# Mutating a minibinder against a germin-like protein

The target was a germin-like protein from Nicotiana: MGIAQLGVPNIFGTRIGVADVFNMPGLNTQGVSMARVDFDRDGLDPPYTHPRATEIIFVKEGALVAGFITTDNVFVNKLITKGEVFVFPRGLIHFQFNIGRGNATIIVAFNSQNPGVQLIAISMFASRPQILEEVVAR

The starting design was a 90-residue minibinder: GEIIILTFPAKGIVAAIIIKDNKLYIRLEKGENPKGNTEILKIIFRRFLGKILAKNVEDPKDQEELKKLVEEFIKDPDKPKEKVFKLKKQ

The predicted pose of the binder on its target:
């Protein structure tokens, strides 16, 4: 059972391998963790937050759009390519999209051994309570 | 069943995507524009929804329908779009 084994892409066109305290116990109390994300062409690491960590990424290969939205509703984005670094502030909605014509790879580091992932609130679907109830019931 | 919800609530286009029981539930609607240059988000919408996500739809006719739904919404975002598609088995 290896977390480093990268299978077929998920439906967003990405493969994610994580090294955190759950699969690398030596990280316990060290306050860091890492991940690798591989992107197919047109692949998206979709919008979400890390409630317990700042995220920094390094582009190992390819070209990506990195973006986040501030609490003042300002869209910050940048095209980043091989060798470049980008920072996503703690708790902000953020994403990366493979804008290039081939595969892309990023290496991710967090200032937490367990950064967490928080789904985006769906309150704007209040007119569709059946869908909301199905999400909550999980 | 996986449930995955994508929103771009601060950019003027909202895509809500729910995946359950090999079905894709998708709704596209106009939201509030954030400050800044948001034209790149139209490109992402077209490429991600129309290419990567669409190829997971089981029937090729429905793959084309999803692509068409995205293009129609981008051309006229004042008209929300929503549809359910059957996905390929995992």
């Amino acid at each position: 059972m290896g977390i480093a084994q990268l299978g077929v892409p998920n439906i967003f066109g990405t493969r994610i391998g994580v090294a955190d305290v759950f699969n690398m116990p030596g990280l316990n109390t060290q306050g860091v963790s890492m991940a690798r994300v591989d992107f197919d062409r047109d692949g998206l690491d979709p919008p979400y937050t890390h409630p317990r960590a700042t995220e920094i990424i390094f582009v190992k290969e390819g070209a990506l759009v990195a973006g986040f939205i501030t609490t003042d509703n300002v869209f910050v984005n940048k095209l980043i390519t091989k060798g470049e670094v980008f920072v996503f502030p703690r708790g902000l909605i953020h994403f990366q999209f493979n804008i290039g014509r081939g595969n892309a790879t990023i290496i991710v580091a967090f200032n937490s051994q367990n950064p967490g992932v928080q789904l985006i609130a769906i309150s704007m679907f209040a007119s569709r309570p059946q869908i909301l109830e199905e999400v909550v019931a999980r | 069943g996986e449930i995955i919800i994508l929103t771009f609530p601060a950019k003027g286009i909202v895509a809500a995507i729910i995946i359950k029981d090999n079905k894709l539930y998708i709704r596209l609607e106009k939201g509030e524009n954030p400050k800044g240059n948001t034209e790149i988000l139209k490109i992402i919408f077209r490429r991600f929804l129309g290419k990567i996500l669409a190829k997971n739809v089981e029937d090729p006719k429905d793959q084309e329908e999803l692509k068409k739904l995205v293009e129609e919404f981008i051309k006229d975002p004042d008209k929300p779009k929503e549809k359910v598609f059957k996905l390929k088995k995992q």

The site was largely hydrophobic. The binder's first helix lay against target Phe12, Phe75, Phe95 and Phe97, beside the charged pair Arg41 and Asp42, while its strands reached target Pro46, Pro47, Ile120, Phe125 and Val135.

All structures and effects on binding described here were computed, so they are plausible estimates rather than measurements. Each mutant was made from, and compared with, the best design so far, called the reference.

## 1. Ala16Tyr and Pro34Leu

Together, Ala16Tyr and Pro34Leu appeared inconsequential for predicted binding. In the second strand, tyrosine exchanged alanine's contact with target Phe125 for Ile122 and Arg128. The loop leucine kept proline's contacts with target Asn73 and Phe75 and added Ile69. The extra packing brought no net benefit, and neither mutation was kept.

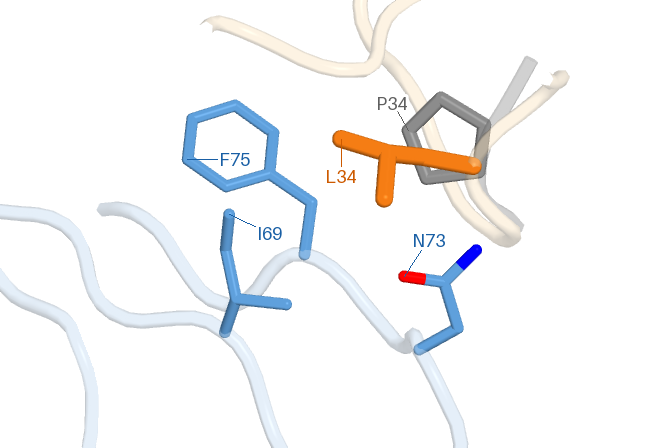
Pro34Leu beside target Ile69, Asn73 and Phe75, with the old side chain gray, the new one orange and target residues blue. Here and below, any dashes link polar atoms that lie close in one sampled model; the text follows the consensus of the predictions, so the two can differ.

## 2. Arg47Tyr and Ile52Val

The predicted outcome of Arg47Tyr with Ile52Val was a large loss, and the mutant could not be placed reliably. In the reference helix, Arg47 formed a salt bridge with target Asp42 and hydrogen bonds to the backbone of Ile99 and Gly100; binder Ile52 touched target Phe12 and Asp42. Tyrosine lacks the charge and valine is shorter, so either could have contributed.

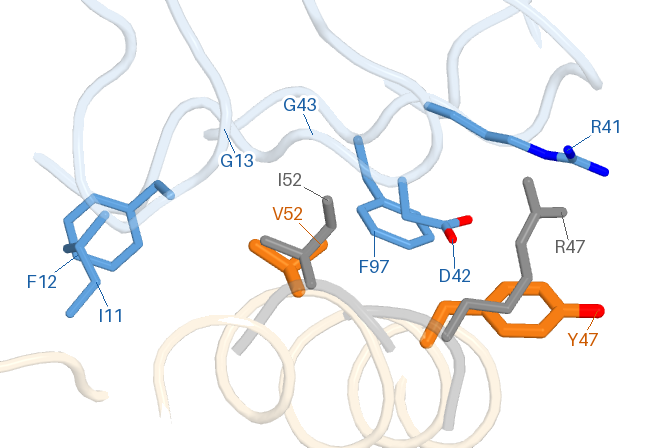
Arg47Tyr and Ile52Val near target Phe12, Arg41, Asp42 and Phe97.

## 3. Phe8Val and Ile44Arg

For modelled binding, Phe8Val with Ile44Arg was strongly detrimental. Phe8, in the first strand, had rested on target Pro47, and helix residue Ile44 on target Phe95 and Phe97. No dependable complex emerged. Shrinking one hydrophobic side chain and charging another probably suited these nonpolar surfaces poorly.

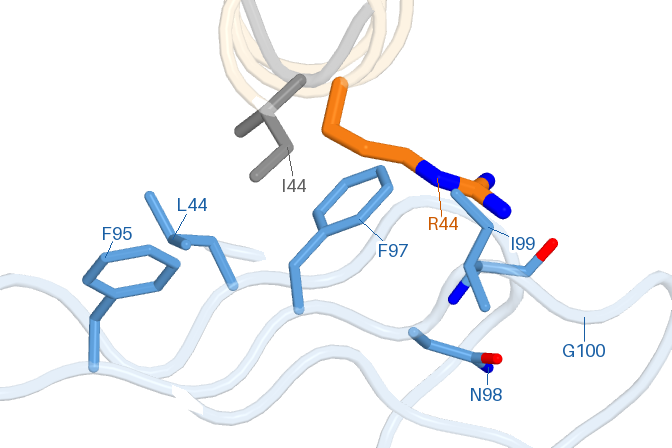
Ile44Arg, overlaid on the reference pose, near target Leu44, Phe95 and Phe97.

## 4. Gly1Asp

Against the reference, the computed outcome for Gly1Asp was a wash. Neither residue made steady contact from the binder's amino terminus, and small packing shifts elsewhere gave no advantage. Glycine stayed.

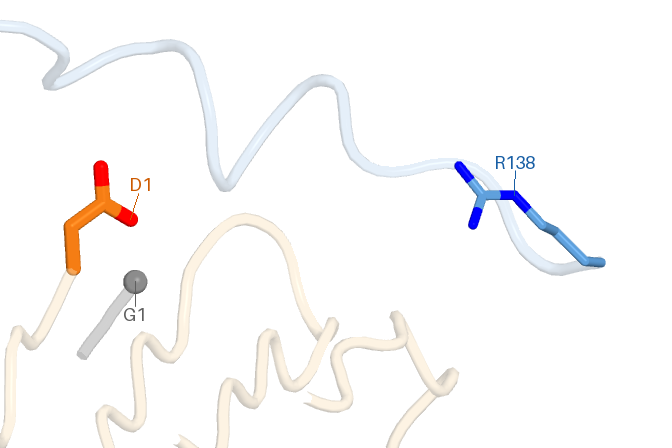
Gly1Asp shown with target Arg138.

## 5. Ile40Gly

Ile40Gly appeared detrimental to predicted binding. The isoleucine had extended from the helix onto target Val65 and Phe75, and without it the binder's placement became uncertain. Glycine offers no side chain and tends to loosen helices, and either property could explain the loss.

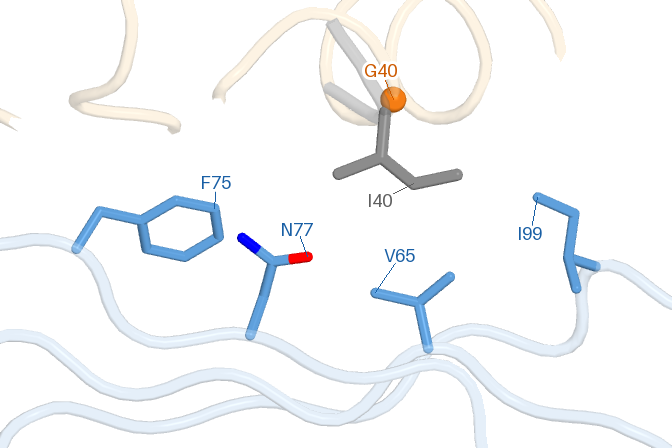
Ile40Gly near target Val65, Phe75, Asn77 and Ile99.

## 6. Lys11Pro

The predicted outcome of Lys11Pro was an improvement, and this mutant became the reference. The loop lysine had no steady partner, and proline only grazed target Ile69. Elsewhere, binder Lys51 met target Asp42, and binder Asn56 gained a hydrogen bond to the backbone of target Ile11. With so little direct contact, proline may have helped by restricting the loop's shape.

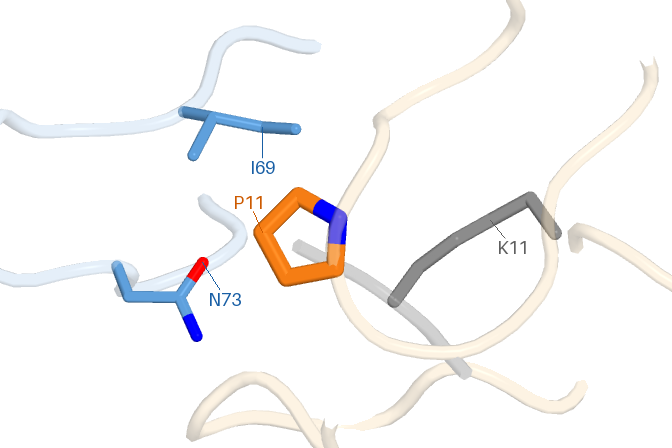
Lys11Pro near target Ile69 and Asn73, with the old binder overlaid on the new pose.

## 7. Ile44Leu and Glu82Ala

For modelled binding, Ile44Leu with Glu82Ala was severely detrimental, leaving no trustworthy pose. Glu82, in the binder's fourth strand, had touched target Ile131 and hydrogen-bonded to its backbone, a bond alanine's side chain cannot make. Leucine branches differently from isoleucine and may have fitted target Phe95 and Phe97 less well.

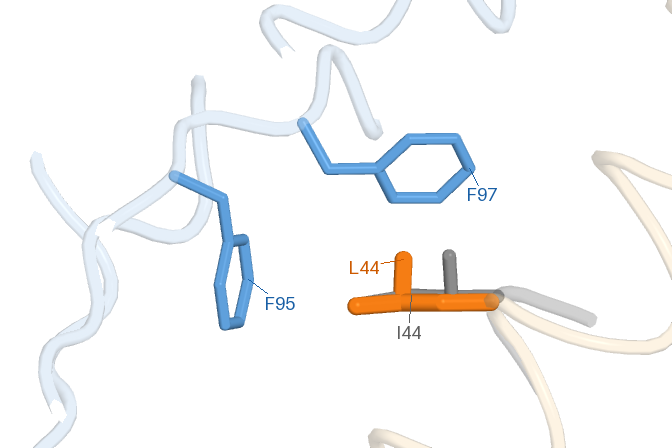
Ile44Leu beside target Phe95 and Phe97.

## 8. Glu29Arg and Ile44Leu

Relative to the reference, the computed outcome for Glu29Arg with Ile44Leu was a large loss. The binding geometry was again unresolved. Arginine reversed the charge of a third-strand residue that had lain against target Phe125. Recurrence cast suspicion on Ile44Leu, although it was not tested alone.

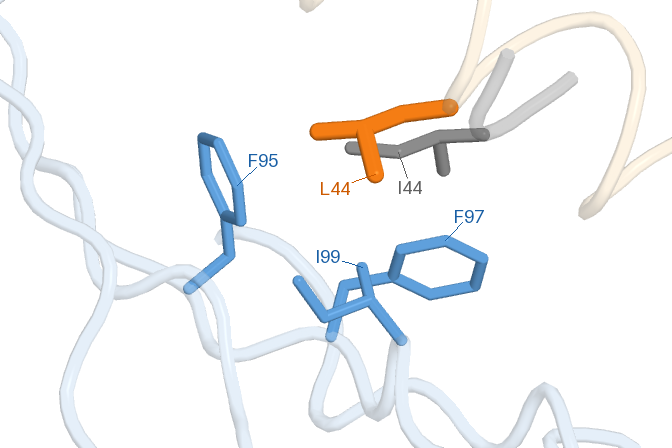
Ile44Leu with target Phe95, Phe97 and Ile99.

## 9. Ala16Thr and Phe48Tyr

Ala16Thr with Phe48Tyr appeared highly detrimental to predicted binding, and no convincing arrangement was found. Binder Ala16 had contacted target Phe125, and helix residue Phe48 had contacted target Phe12 and Leu44. Both mutations added bulk and a hydroxyl group, which may have been costly to bury at either site.

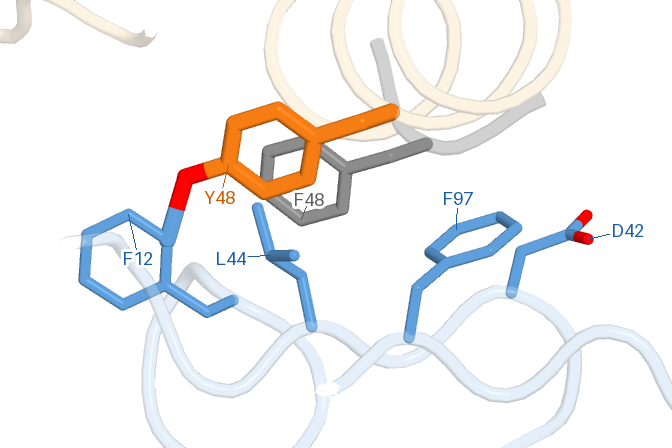
Phe48Tyr among target Phe12, Asp42, Leu44 and Phe97.

## 10. Pro11Lys and Leu41Gly

The predicted outcome of Pro11Lys with Leu41Gly was a loss. Glycine removed the helix leucine's packing against target Phe75 and Phe95, and the restored lysine lost proline's light touch on target Ile69. Because the reversion undid an earlier gain, the cost of Leu41Gly itself remained unclear.

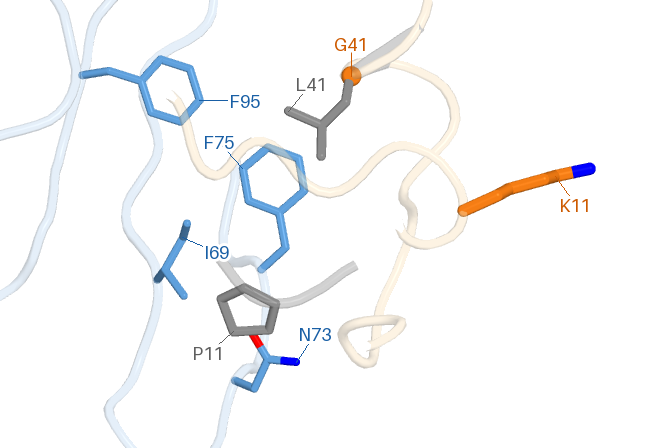
Leu41Gly and Pro11Lys with target Ile69, Asn73, Phe75 and Phe95.

## 11. Thr7Val and Gly36Ala

For modelled binding, Thr7Val with Gly36Ala was beneficial, and both were carried forward. In the reference's first strand, Thr7 touched target Ile120; valine also reached Phe125. Replacing a hydroxyl with a methyl plausibly suited this nonpolar patch. Loop residue 36 lost a glancing contact with target Phe75, which binder Pro11 now met. The two contributions could not be separated.

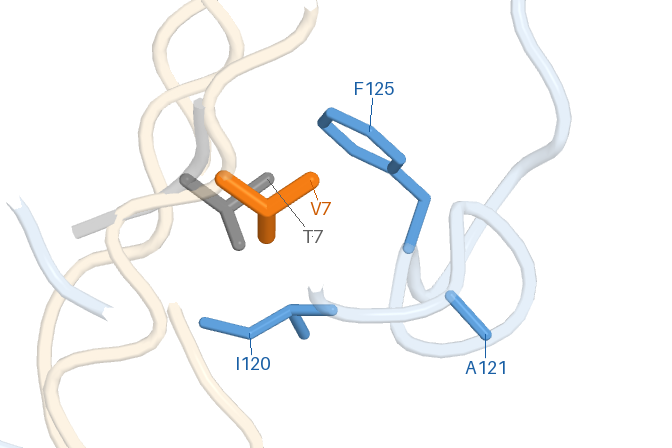
Thr7Val beside target Ile120, Ala121 and Phe125.

## 12. Pro9Ala

Against the new reference, the computed outcome for Pro9Ala was a large loss. This first-strand proline had nestled among target Pro47, Ile93, Ile120 and Met124, whereas alanine reached only Met124. The ring probably filled a hydrophobic hollow, and may also have held the backbone in shape.

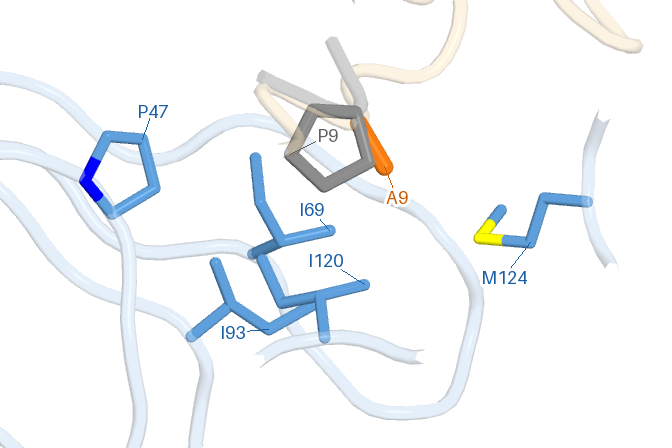
Pro9Ala among target Pro47, Ile69, Ile93, Ile120 and Met124.

## 13. Phe45Leu and Ile52Phe

Phe45Leu with Ile52Phe appeared beneficial to predicted binding, and both helix mutations entered the reference. Phe52 kept isoleucine's contacts with target Phe12, Gly13 and Asp42 and extended to Asp40, while binder Lys51 gained a salt bridge to target Asp42. The larger ring offered a likely explanation. Binder position 45 had no steady contact before or after, but an indirect contribution remained possible.

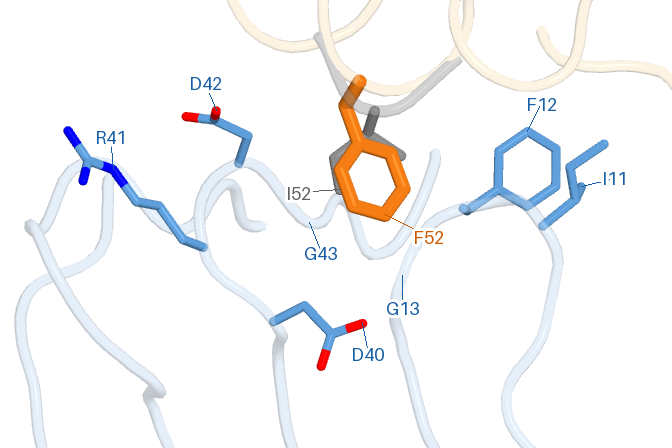
Ile52Phe near target Phe12, Gly13, Asp40 and Asp42.

## 14. Pro11Ala and Ile18Leu

The predicted outcome of Pro11Ala with Ile18Leu was a loss. Binder Pro11 had by now settled against target Asn73, Val74 and Phe75, and alanine held none of them. In the second strand, leucine touched only target Val135, where isoleucine had reached Ile122, Leu132 and Val136. Reduced packing at either position could have been responsible.

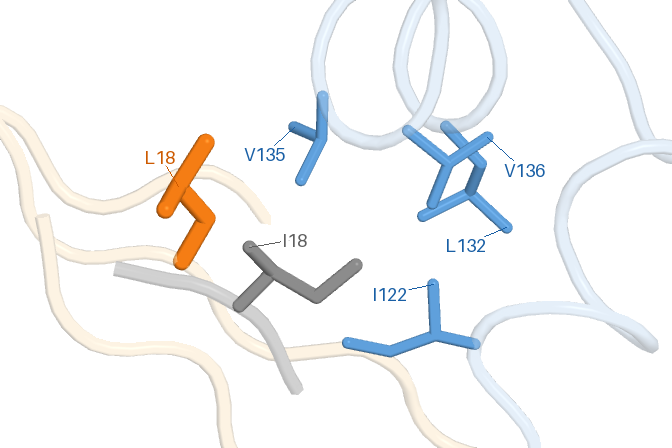
Ile18Leu with target Ile122, Leu132, Val135 and Val136.

## 15. Ile44Thr

For modelled binding, Ile44Thr was strongly detrimental. Threonine kept contact with target Phe97 but lost Phe95. It branches like isoleucine but is shorter and polar, so this single mutation suggested that the aromatic pair needed a full hydrophobic partner. The earlier leucine mutants hinted that shape mattered too.

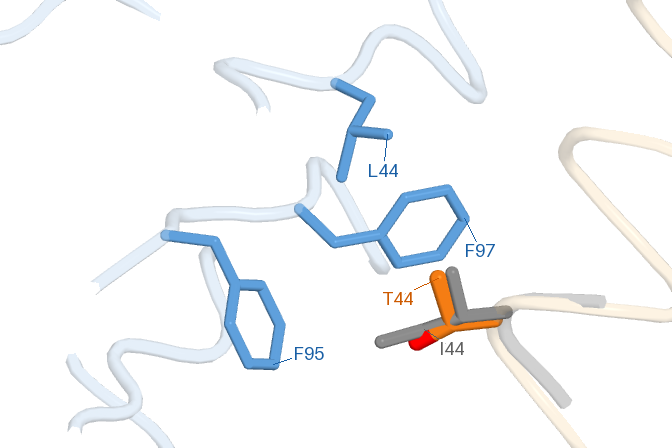
Ile44Thr beside target Leu44, Phe95 and Phe97.

## 16. Arg47Tyr and Glu82Val

Compared with the reference, the computed outcome for Arg47Tyr with Glu82Val was a loss. Tyrosine merely brushed target Asp42 and Phe97, giving up arginine's salt bridge and backbone hydrogen bonds. Valine lost glutamate's contact with target Pro129. The missing arginine network seemed the likelier cause, though it was not isolated.

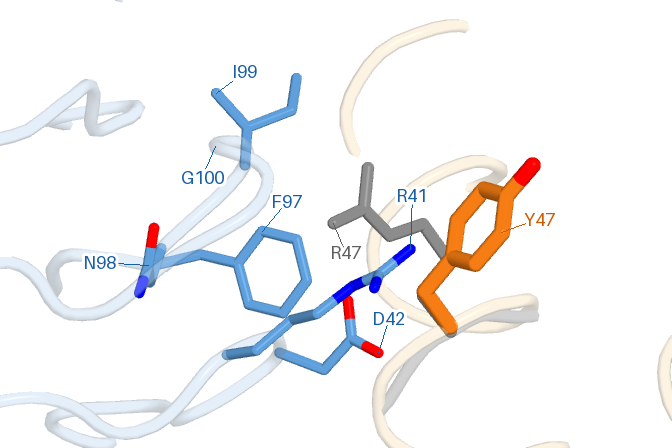
Arg47Tyr near target Asp42, Phe97, Ile99 and Gly100.

## 17. Ile5Val and Glu82Arg

Ile5Val with Glu82Arg appeared inconsequential for predicted binding, and neither was retained. First-strand position 5 lost its contact with target Ile122, and binder position 82 lost target Pro129. Both contacts therefore seemed dispensable in this background.

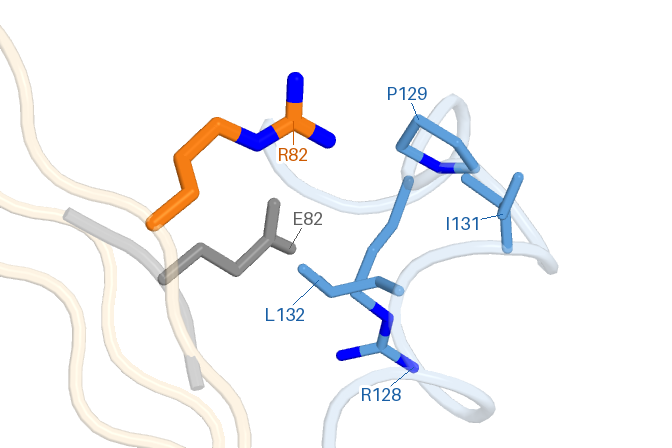
Glu82Arg near target Arg128, Pro129, Ile131 and Leu132.

## The final design and what the target favored

Mutant 13 was the best overall, with predicted binding far better than that of the starting design. It carried Thr7Val, Lys11Pro, Gly36Ala, Phe45Leu and Ile52Phe.

Its sequence was: GEIIILVFPAPGIVAAIIIKDNKLYIRLEKGENPKANTEILKIILRRFLGKFLAKNVEDPKDQEELKKLVEEFIKDPDKPKEKVFKLKKQ

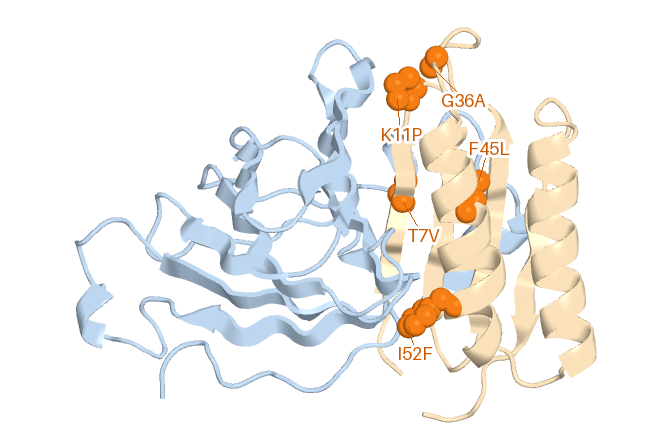
The final complex, with the target pale blue, the binder pale orange and side chains that differ from the start as orange spheres.

Along the binder's helix, the predictions favored Ile40 against target Val65 and Phe75, and Ile44 against target Phe95 and Phe97, each supported by a single mutation. Paired mutations also pointed to phenylalanines at binder positions 48 and 52, beside target Phe12, and to Arg47, which linked target Asp42 with the backbone of Ile99 and Gly100.

In the binder's strands and loops, the predictions favored Pro9 among the nonpolar residues around target Ile93 and Ile120, and a loop proline at position 11. With less certainty, they favored the branched hydrophobic side chains of binder Val7 and Ile18. Binder positions 1, 5, 34 and 82 each tolerated at least one substitution.

The predictions argued against trimming the central hydrophobic side chains, making them polar or removing the charge at position 47. Even swaps of isoleucine for leucine, or phenylalanine for tyrosine, occurred only in mutants that fared worse, suggesting that this surface selected for shape as well as hydrophobicity.